Editing an antibody Fv against a CopG-family ribbon-helix-helix protein

The target was a CopG-family ribbon-helix-helix protein from Chloroflexota: MATIRIPGGPRGVLLAKLMTEHNRDSRWRQSGGGIEIEGPRLQLDRWMVEEAYWPGSSPNAVVVDRFMRHFVRADPKTVRLASPERIIVEEEPESEQPLLVRFPATLKARLATVAEALSMSQNELVVRAVEDLVSFAEEITRRPPIGE

The starting Fv, numbered sequentially along each chain, was: VH: DVQLQESGPSLVKPSQTLSLTCSVTGDSIANQQWSWIRKFPGNRLEYMGYVRDDEDIFYNPSLKSRISITRDTSKNQYYLDLNSVTTEDTATYYCANGFLEYWGQGTLVTVSA VL: DIVLTQSPATLSVTPGNSVSLSCRASQSVLIALHWYQQKSHESPRLLIKFASRLASGIPSRFSGSGSGTDFTLSINSVETEDFGMYFCQQDLSLPPTFGGGTKLEIK

All structures and outcomes here were predicted by computation, not measured in an assay.

The first mutant carried light-chain Arg53Glu, at an arginine that lay against target Trp47. The prediction placed it far below the parent sequence, which was the starting Fv. No reliable pose emerged, but a glutamate would probably cover the indole less well and be repelled by nearby target Glu51.

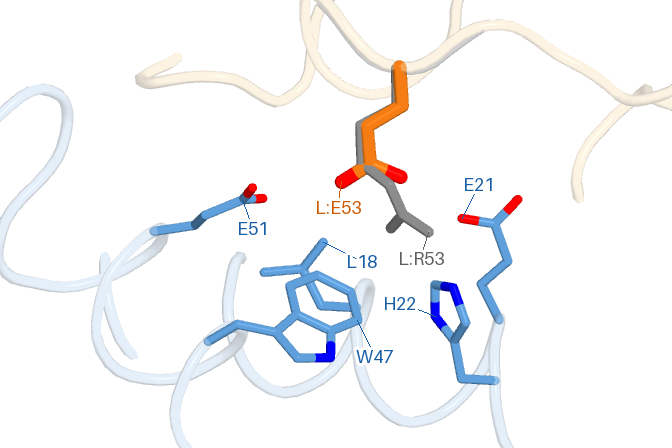
Light-chain Arg53Glu is overlaid on the parent's pose near target Trp47 and Glu51, with the old side chain gray, the new one orange and target residues blue. Dashes in these pictures mark polar contacts in a single prediction; only those that persist from model to model count as bonds in the text.

Light-chain Ile31Phe/Asp91Pro replaced an isoleucine that touched target Leu14 and Glu51, and an aspartate that rested on target Lys17 and hydrogen-bonded to it through its own backbone. In predicted binding, the pair made the Fv far inferior to the parent sequence. The complex could not be modelled with confidence. Either the bulkier ring or proline's constraint on the loop could have been responsible.

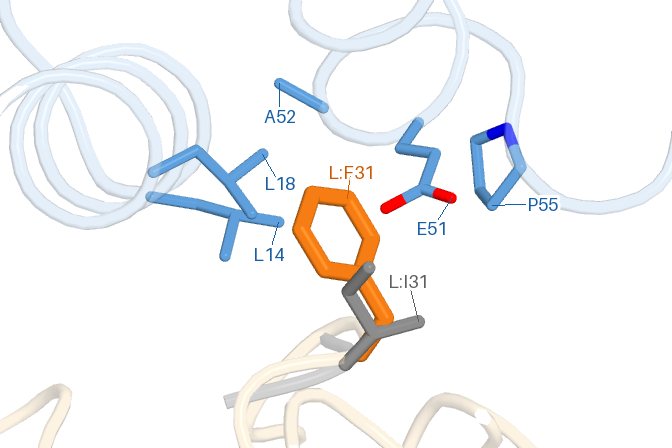
Light-chain Ile31Phe is overlaid on the parent's pose beside target Leu14, Glu51 and Pro55.

Light-chain Leu92Ile altered a CDR-L3 residue nestled against target Pro10, Val13 and Leu14. It left the Fv a much weaker predicted binder, without a dependable pose. Since the two side chains are isomers, this hydrophobic patch seemed sensitive to shape.

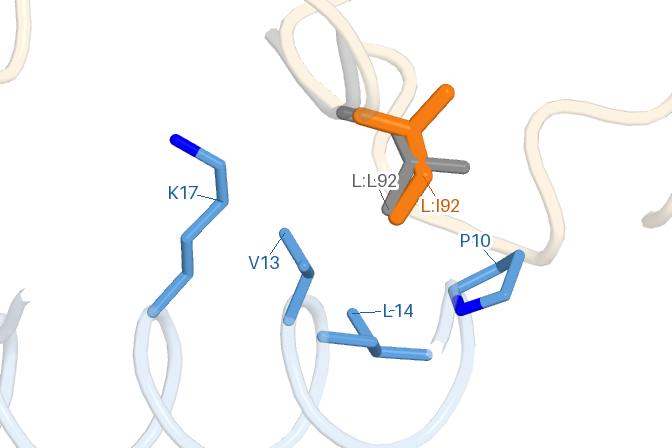
Light-chain Leu92Ile is shown with target Pro10, Val13 and Leu14.

Light-chain Phe50Leu/Leu92Thr changed that leucine along with the CDR-L2 ring lying across target Leu14, Lys17, Leu18 and Glu21. This mutant was predicted to be far less able to bind. Its placement was uncertain; both edits reduced the nonpolar surface offered to the target helix, though their effects could not be separated.

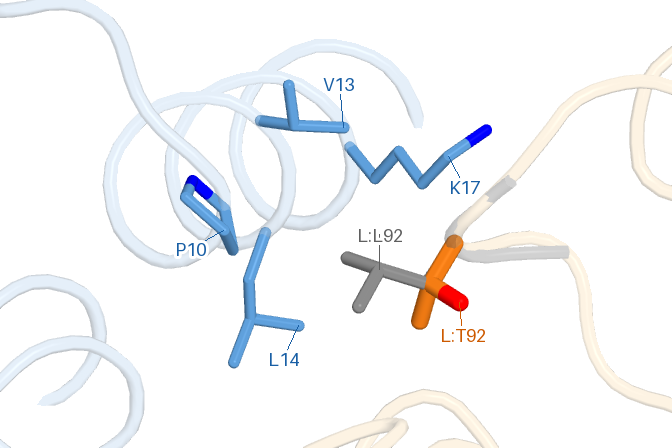
Light-chain Leu92Thr is overlaid on the parent's pose near target Pro10, Val13 and Leu14.

Light-chain Leu92Phe put an aromatic ring where the leucine met target Pro10, Val13 and Leu14. As modelled, the mutant bound much worse and found no convincing pose. Taken with the isoleucine result, this suggested that hydrophobicity alone could not replace leucine's fit.

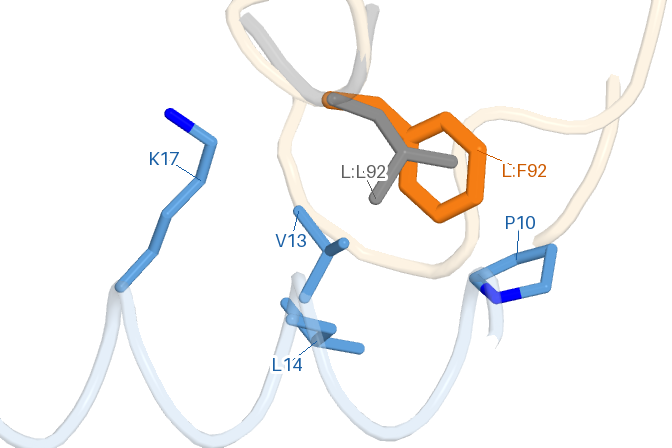
Light-chain Leu92Phe is overlaid on the parent's pose beside target Pro10, Val13 and Leu14.

Light-chain Ile31Thr exchanged the CDR-L1 isoleucine touching target Leu14 and Glu51 for a smaller, polar residue. The calculation placed it above the parent sequence, and the edit was carried forward. The threonine traded that packing for a hydrogen bond to target Glu51, whose carboxylate probably preferred a hydroxyl neighbor to a hydrocarbon.

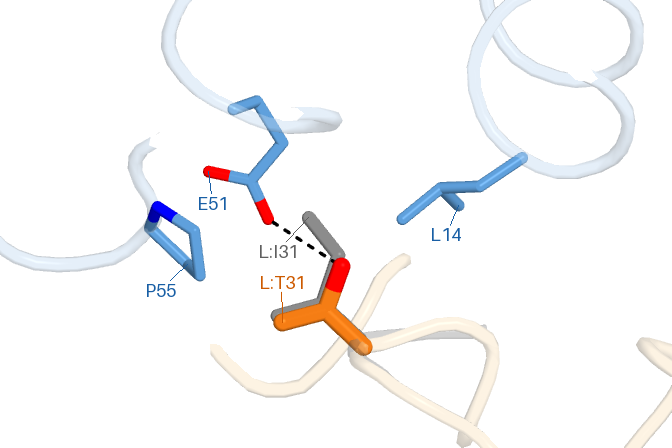
Light-chain Ile31Thr is shown with target Leu14, Glu51 and Pro55.

Heavy-chain Gln32Arg/Arg52Trp changed a CDR-H1 glutamine that grazed target Arg24 and Asp25, and a CDR-H2 arginine that hydrogen-bonded to the backbone of target Ser26 while lying against the like-charged target Arg27. In predicted binding, the pair made the Fv superior to the parent sequence, and both edits were kept. Heavy-chain Arg32 formed a salt bridge with target Asp25, despite sitting near target Arg24. Heavy-chain Trp52 covered target Ser26 and Arg27, and heavy-chain Asp56 gained a salt bridge to that arginine. The new ion pairs and the relief of repulsion at target Arg27 plausibly helped, but neither edit was tested alone.

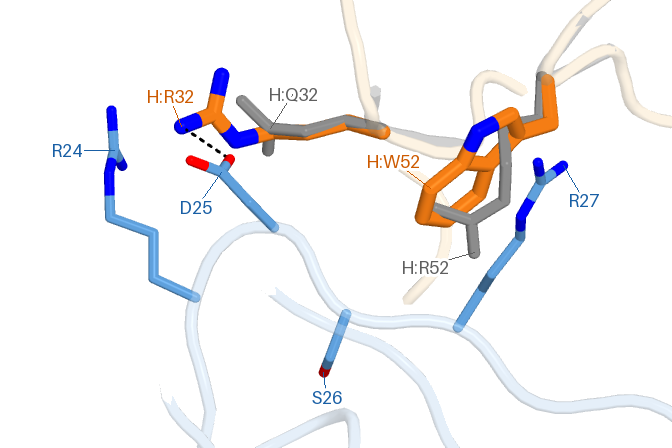
Heavy-chain Gln32Arg/Arg52Trp is shown with target Arg24 through Arg27, the earlier binder overlaid on the new pose.

Heavy-chain Asp56Ser and light-chain Asp91Ser replaced the aspartates that met target Arg27 and Lys17, respectively. Together they left a much weaker binder by prediction. There was no trustworthy pose to inspect, but taking negative charge away from two basic target residues was a likely cause.

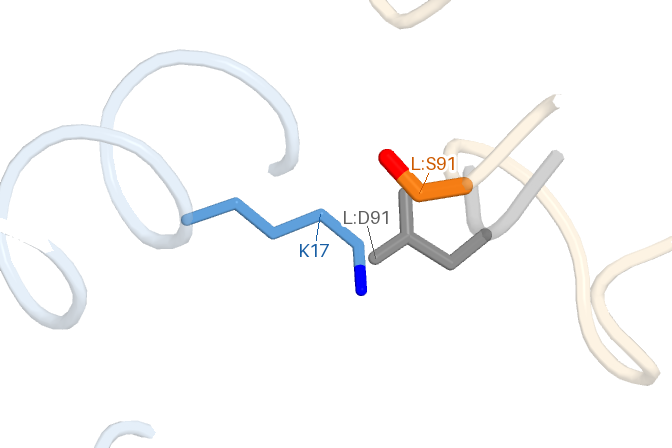
Light-chain Asp91Ser is shown with target Lys17.

Heavy-chain Arg32Leu and light-chain Phe50Tyr changed the arginine paired with target Asp25 and the ring spanning target Leu14, Lys17, Leu18 and Glu21. The mutant was expected to be far less able to bind than the parent sequence. The leucine only brushed target Asp25, while the tyrosine gained a hydrogen bond to target Glu21 but lost contact with target Lys17. Heavy-chain Asn31 and Trp52 also came off target Asp25 and Ser26, respectively. The added hydrogen bond apparently could not repay the lost salt bridge and packing.

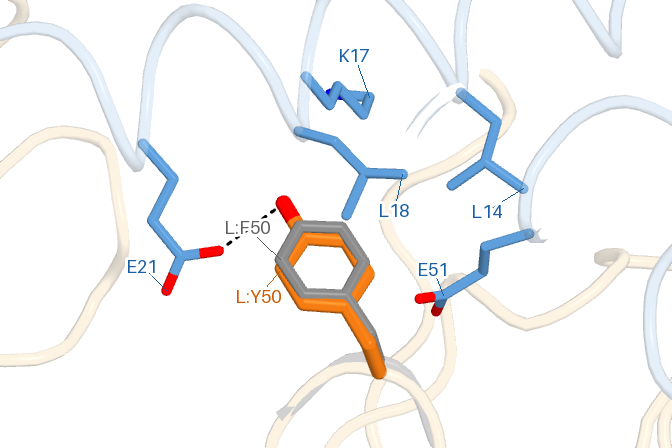
Light-chain Phe50Tyr is shown with target Leu14, Lys17, Leu18 and Glu21.

Heavy-chain Trp52Gln replaced the indole resting on target Ser26 and Arg27. This mutant was computed to bind worse. The glutamine reached only target Arg27, and heavy-chain Asp56 lost its salt bridge there. The broad ring may therefore have both supplied packing and held the target arginine in position for its partner.

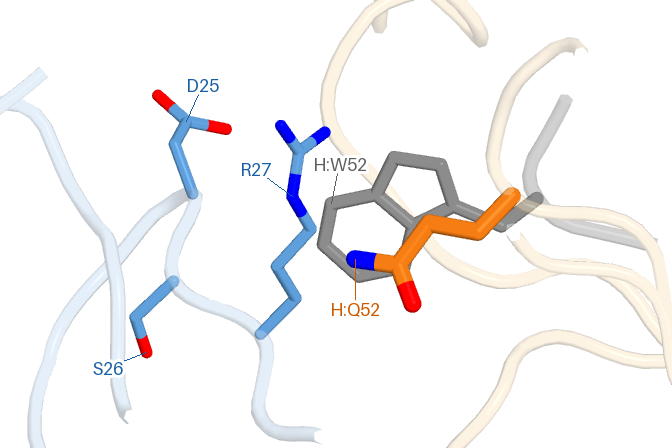
Heavy-chain Trp52Gln is shown with target Asp25, Ser26 and Arg27.

Heavy-chain Arg32Glu/Phe99Leu reversed the charge paired with target Asp25 and shrank the CDR-H3 side chain touching target Thr20 and Glu21. The prediction placed the mutant far below the parent sequence, and no reliable pose emerged. Repulsion from target Asp25 and reduced packing were both plausible causes.

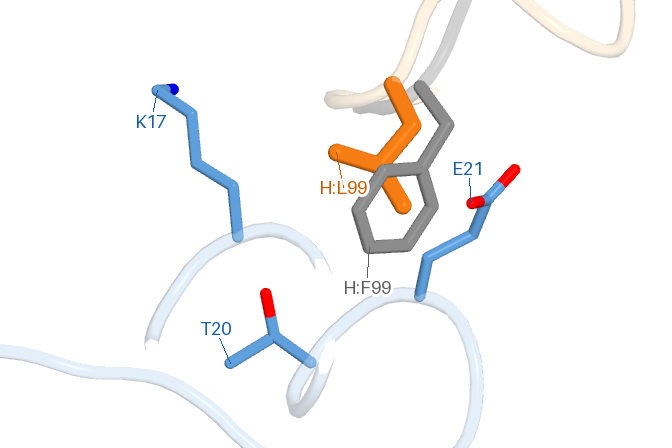
Heavy-chain Phe99Leu is overlaid on the parent's pose near target Lys17, Thr20 and Glu21.

Heavy-chain Glu101Tyr and light-chain Pro96Lys changed residues in CDR-H3 and CDR-L3 that had no consistent contact with the target. In modelled binding, the mutant was superior to the parent sequence, and both edits were carried forward. The tyrosine lay against target Glu21 and hydrogen-bonded to it, and heavy-chain Phe99 gained contact with target Lys17. Swapping an acid for a hydrogen-bond donor near a target glutamate made chemical sense. The new lysine sat near the like-charged target Lys17 with no evident benefit, but neither edit's contribution was isolated.

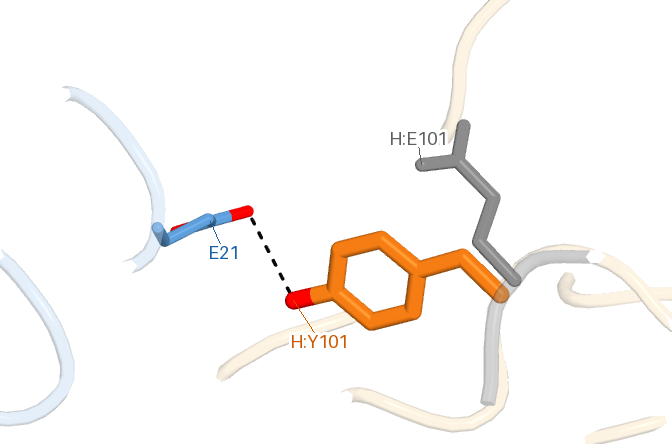
Heavy-chain Glu101Tyr is shown with target Glu21.

Light-chain Thr31Val/Arg53Met replaced a threonine that by now only skimmed target Leu14 and Glu51, and an arginine that lay on target Trp47 and formed a salt bridge with target Glu51. The edits left the Fv a much weaker predicted binder. The valine touched target Leu14, Glu51 and Pro55, and the methionine touched target Trp47 and Glu51, while heavy-chain Phe99 lost target Lys17. Surrounding a carboxylate with nonpolar groups while removing its countercharge was probably costly.

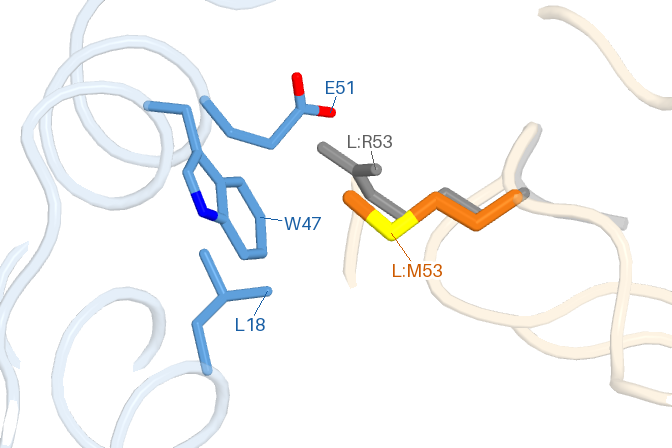
Light-chain Arg53Met is shown with target Leu18, Trp47 and Glu51.

Heavy-chain Asn31His and light-chain Leu30Arg changed an asparagine against target Asp25 and a leucine against target Pro10, Arg11 and Leu14. The mutant was predicted to be far less able to bind and could not be placed reliably. An arginine on a largely nonpolar patch beside target Arg11 looked unfavorable, although the histidine may also have contributed.

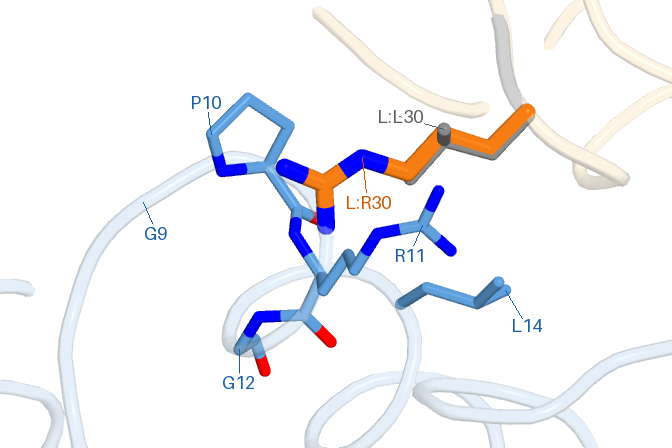
Light-chain Leu30Arg is overlaid on the parent's pose near target Pro10, Arg11 and Leu14.

Heavy-chain Trp52Tyr/Phe99Lys replaced the indole now spanning target Asp25, Ser26 and Arg27, and the ring on target Lys17, Thr20 and Glu21. As modelled, the mutant bound worse. The lysine formed a salt bridge with target Glu21 and a hydrogen bond to the backbone of target Thr20, and light-chain Leu92 regained a contact with target Pro10 that the parent sequence no longer had. However, the tyrosine touched only target Arg27, heavy-chain Asn31 left target Asp25, and heavy-chain Asp53 lost its salt bridge to target Arg27. Those losses seemingly outweighed the gains.

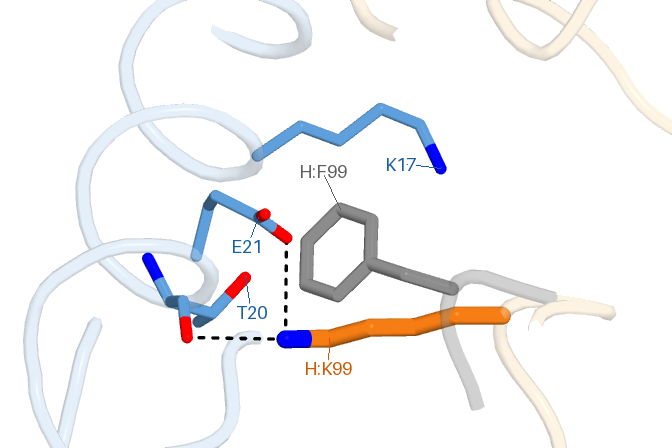
Heavy-chain Phe99Lys is shown with target Lys17, Thr20 and Glu21.

Heavy-chain Trp52Met/Asp56Glu changed the same indole and lengthened the acid paired with target Arg27. The calculation placed it far below the parent sequence. The methionine kept only target Arg27, and the glutamate merely grazed target Arg27 and Trp28. Keeping the charge was apparently insufficient, though the salt bridge might have been lost through either edit.

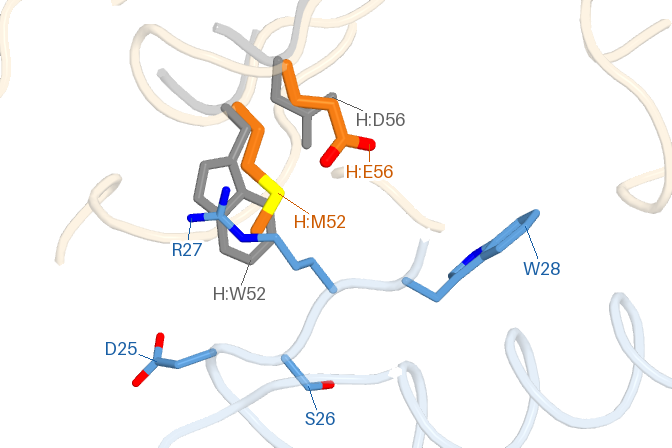
Heavy-chain Trp52Met/Asp56Glu is shown with target Asp25 through Trp28.

The best design combined heavy-chain Gln32Arg/Arg52Trp/Glu101Tyr with light-chain Ile31Thr/Pro96Lys. It had a confidently modelled interface and was predicted to bind far better than the starting Fv. Its sequence was: VH: DVQLQESGPSLVKPSQTLSLTCSVTGDSIANRQWSWIRKFPGNRLEYMGYVWDDEDIFYNPSLKSRISITRDTSKNQYYLDLNSVTTEDTATYYCANGFLYYWGQGTLVTVSA VL: DIVLTQSPATLSVTPGNSVSLSCRASQSVLTALHWYQQKSHESPRLLIKFASRLASGIPSRFSGSGSGTDFTLSINSVETEDFGMYFCQQDLSLPKTFGGGTKLEIK

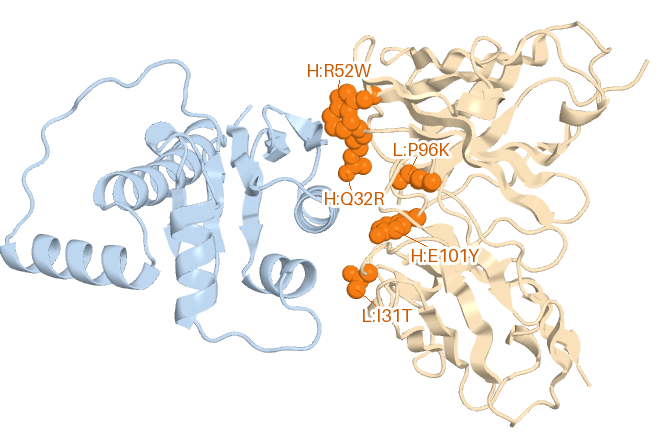
The whole final complex is shown with the target pale blue, the binder pale orange and the side chains that differ from the start as orange spheres.

Along the target helix from Pro10 to Glu21, the predictions favored well-fitted nonpolar side chains: light-chain Leu30, Phe50 and Leu92, and heavy-chain Phe99. They favored polar partners for the target's charges: light-chain Asp91 for Lys17, light-chain Lys49 and heavy-chain Tyr101 for Glu21, and light-chain Arg53, with Thr31 nearby, for Glu51. At the target's loop and strand, they preferred the broad heavy-chain Trp52 amid salt bridges from heavy-chain Asp27 to target Arg24, heavy-chain Arg32 to target Asp25, and heavy-chain Asp53 and Asp56 to target Arg27. Single edits argued against reshaping light-chain Leu92, reversing the charge of light-chain Arg53 or giving up the heavy-chain Trp52 ring. Paired edits argued, less directly, against removing salt-bridge partners or putting charges into the nonpolar contacts.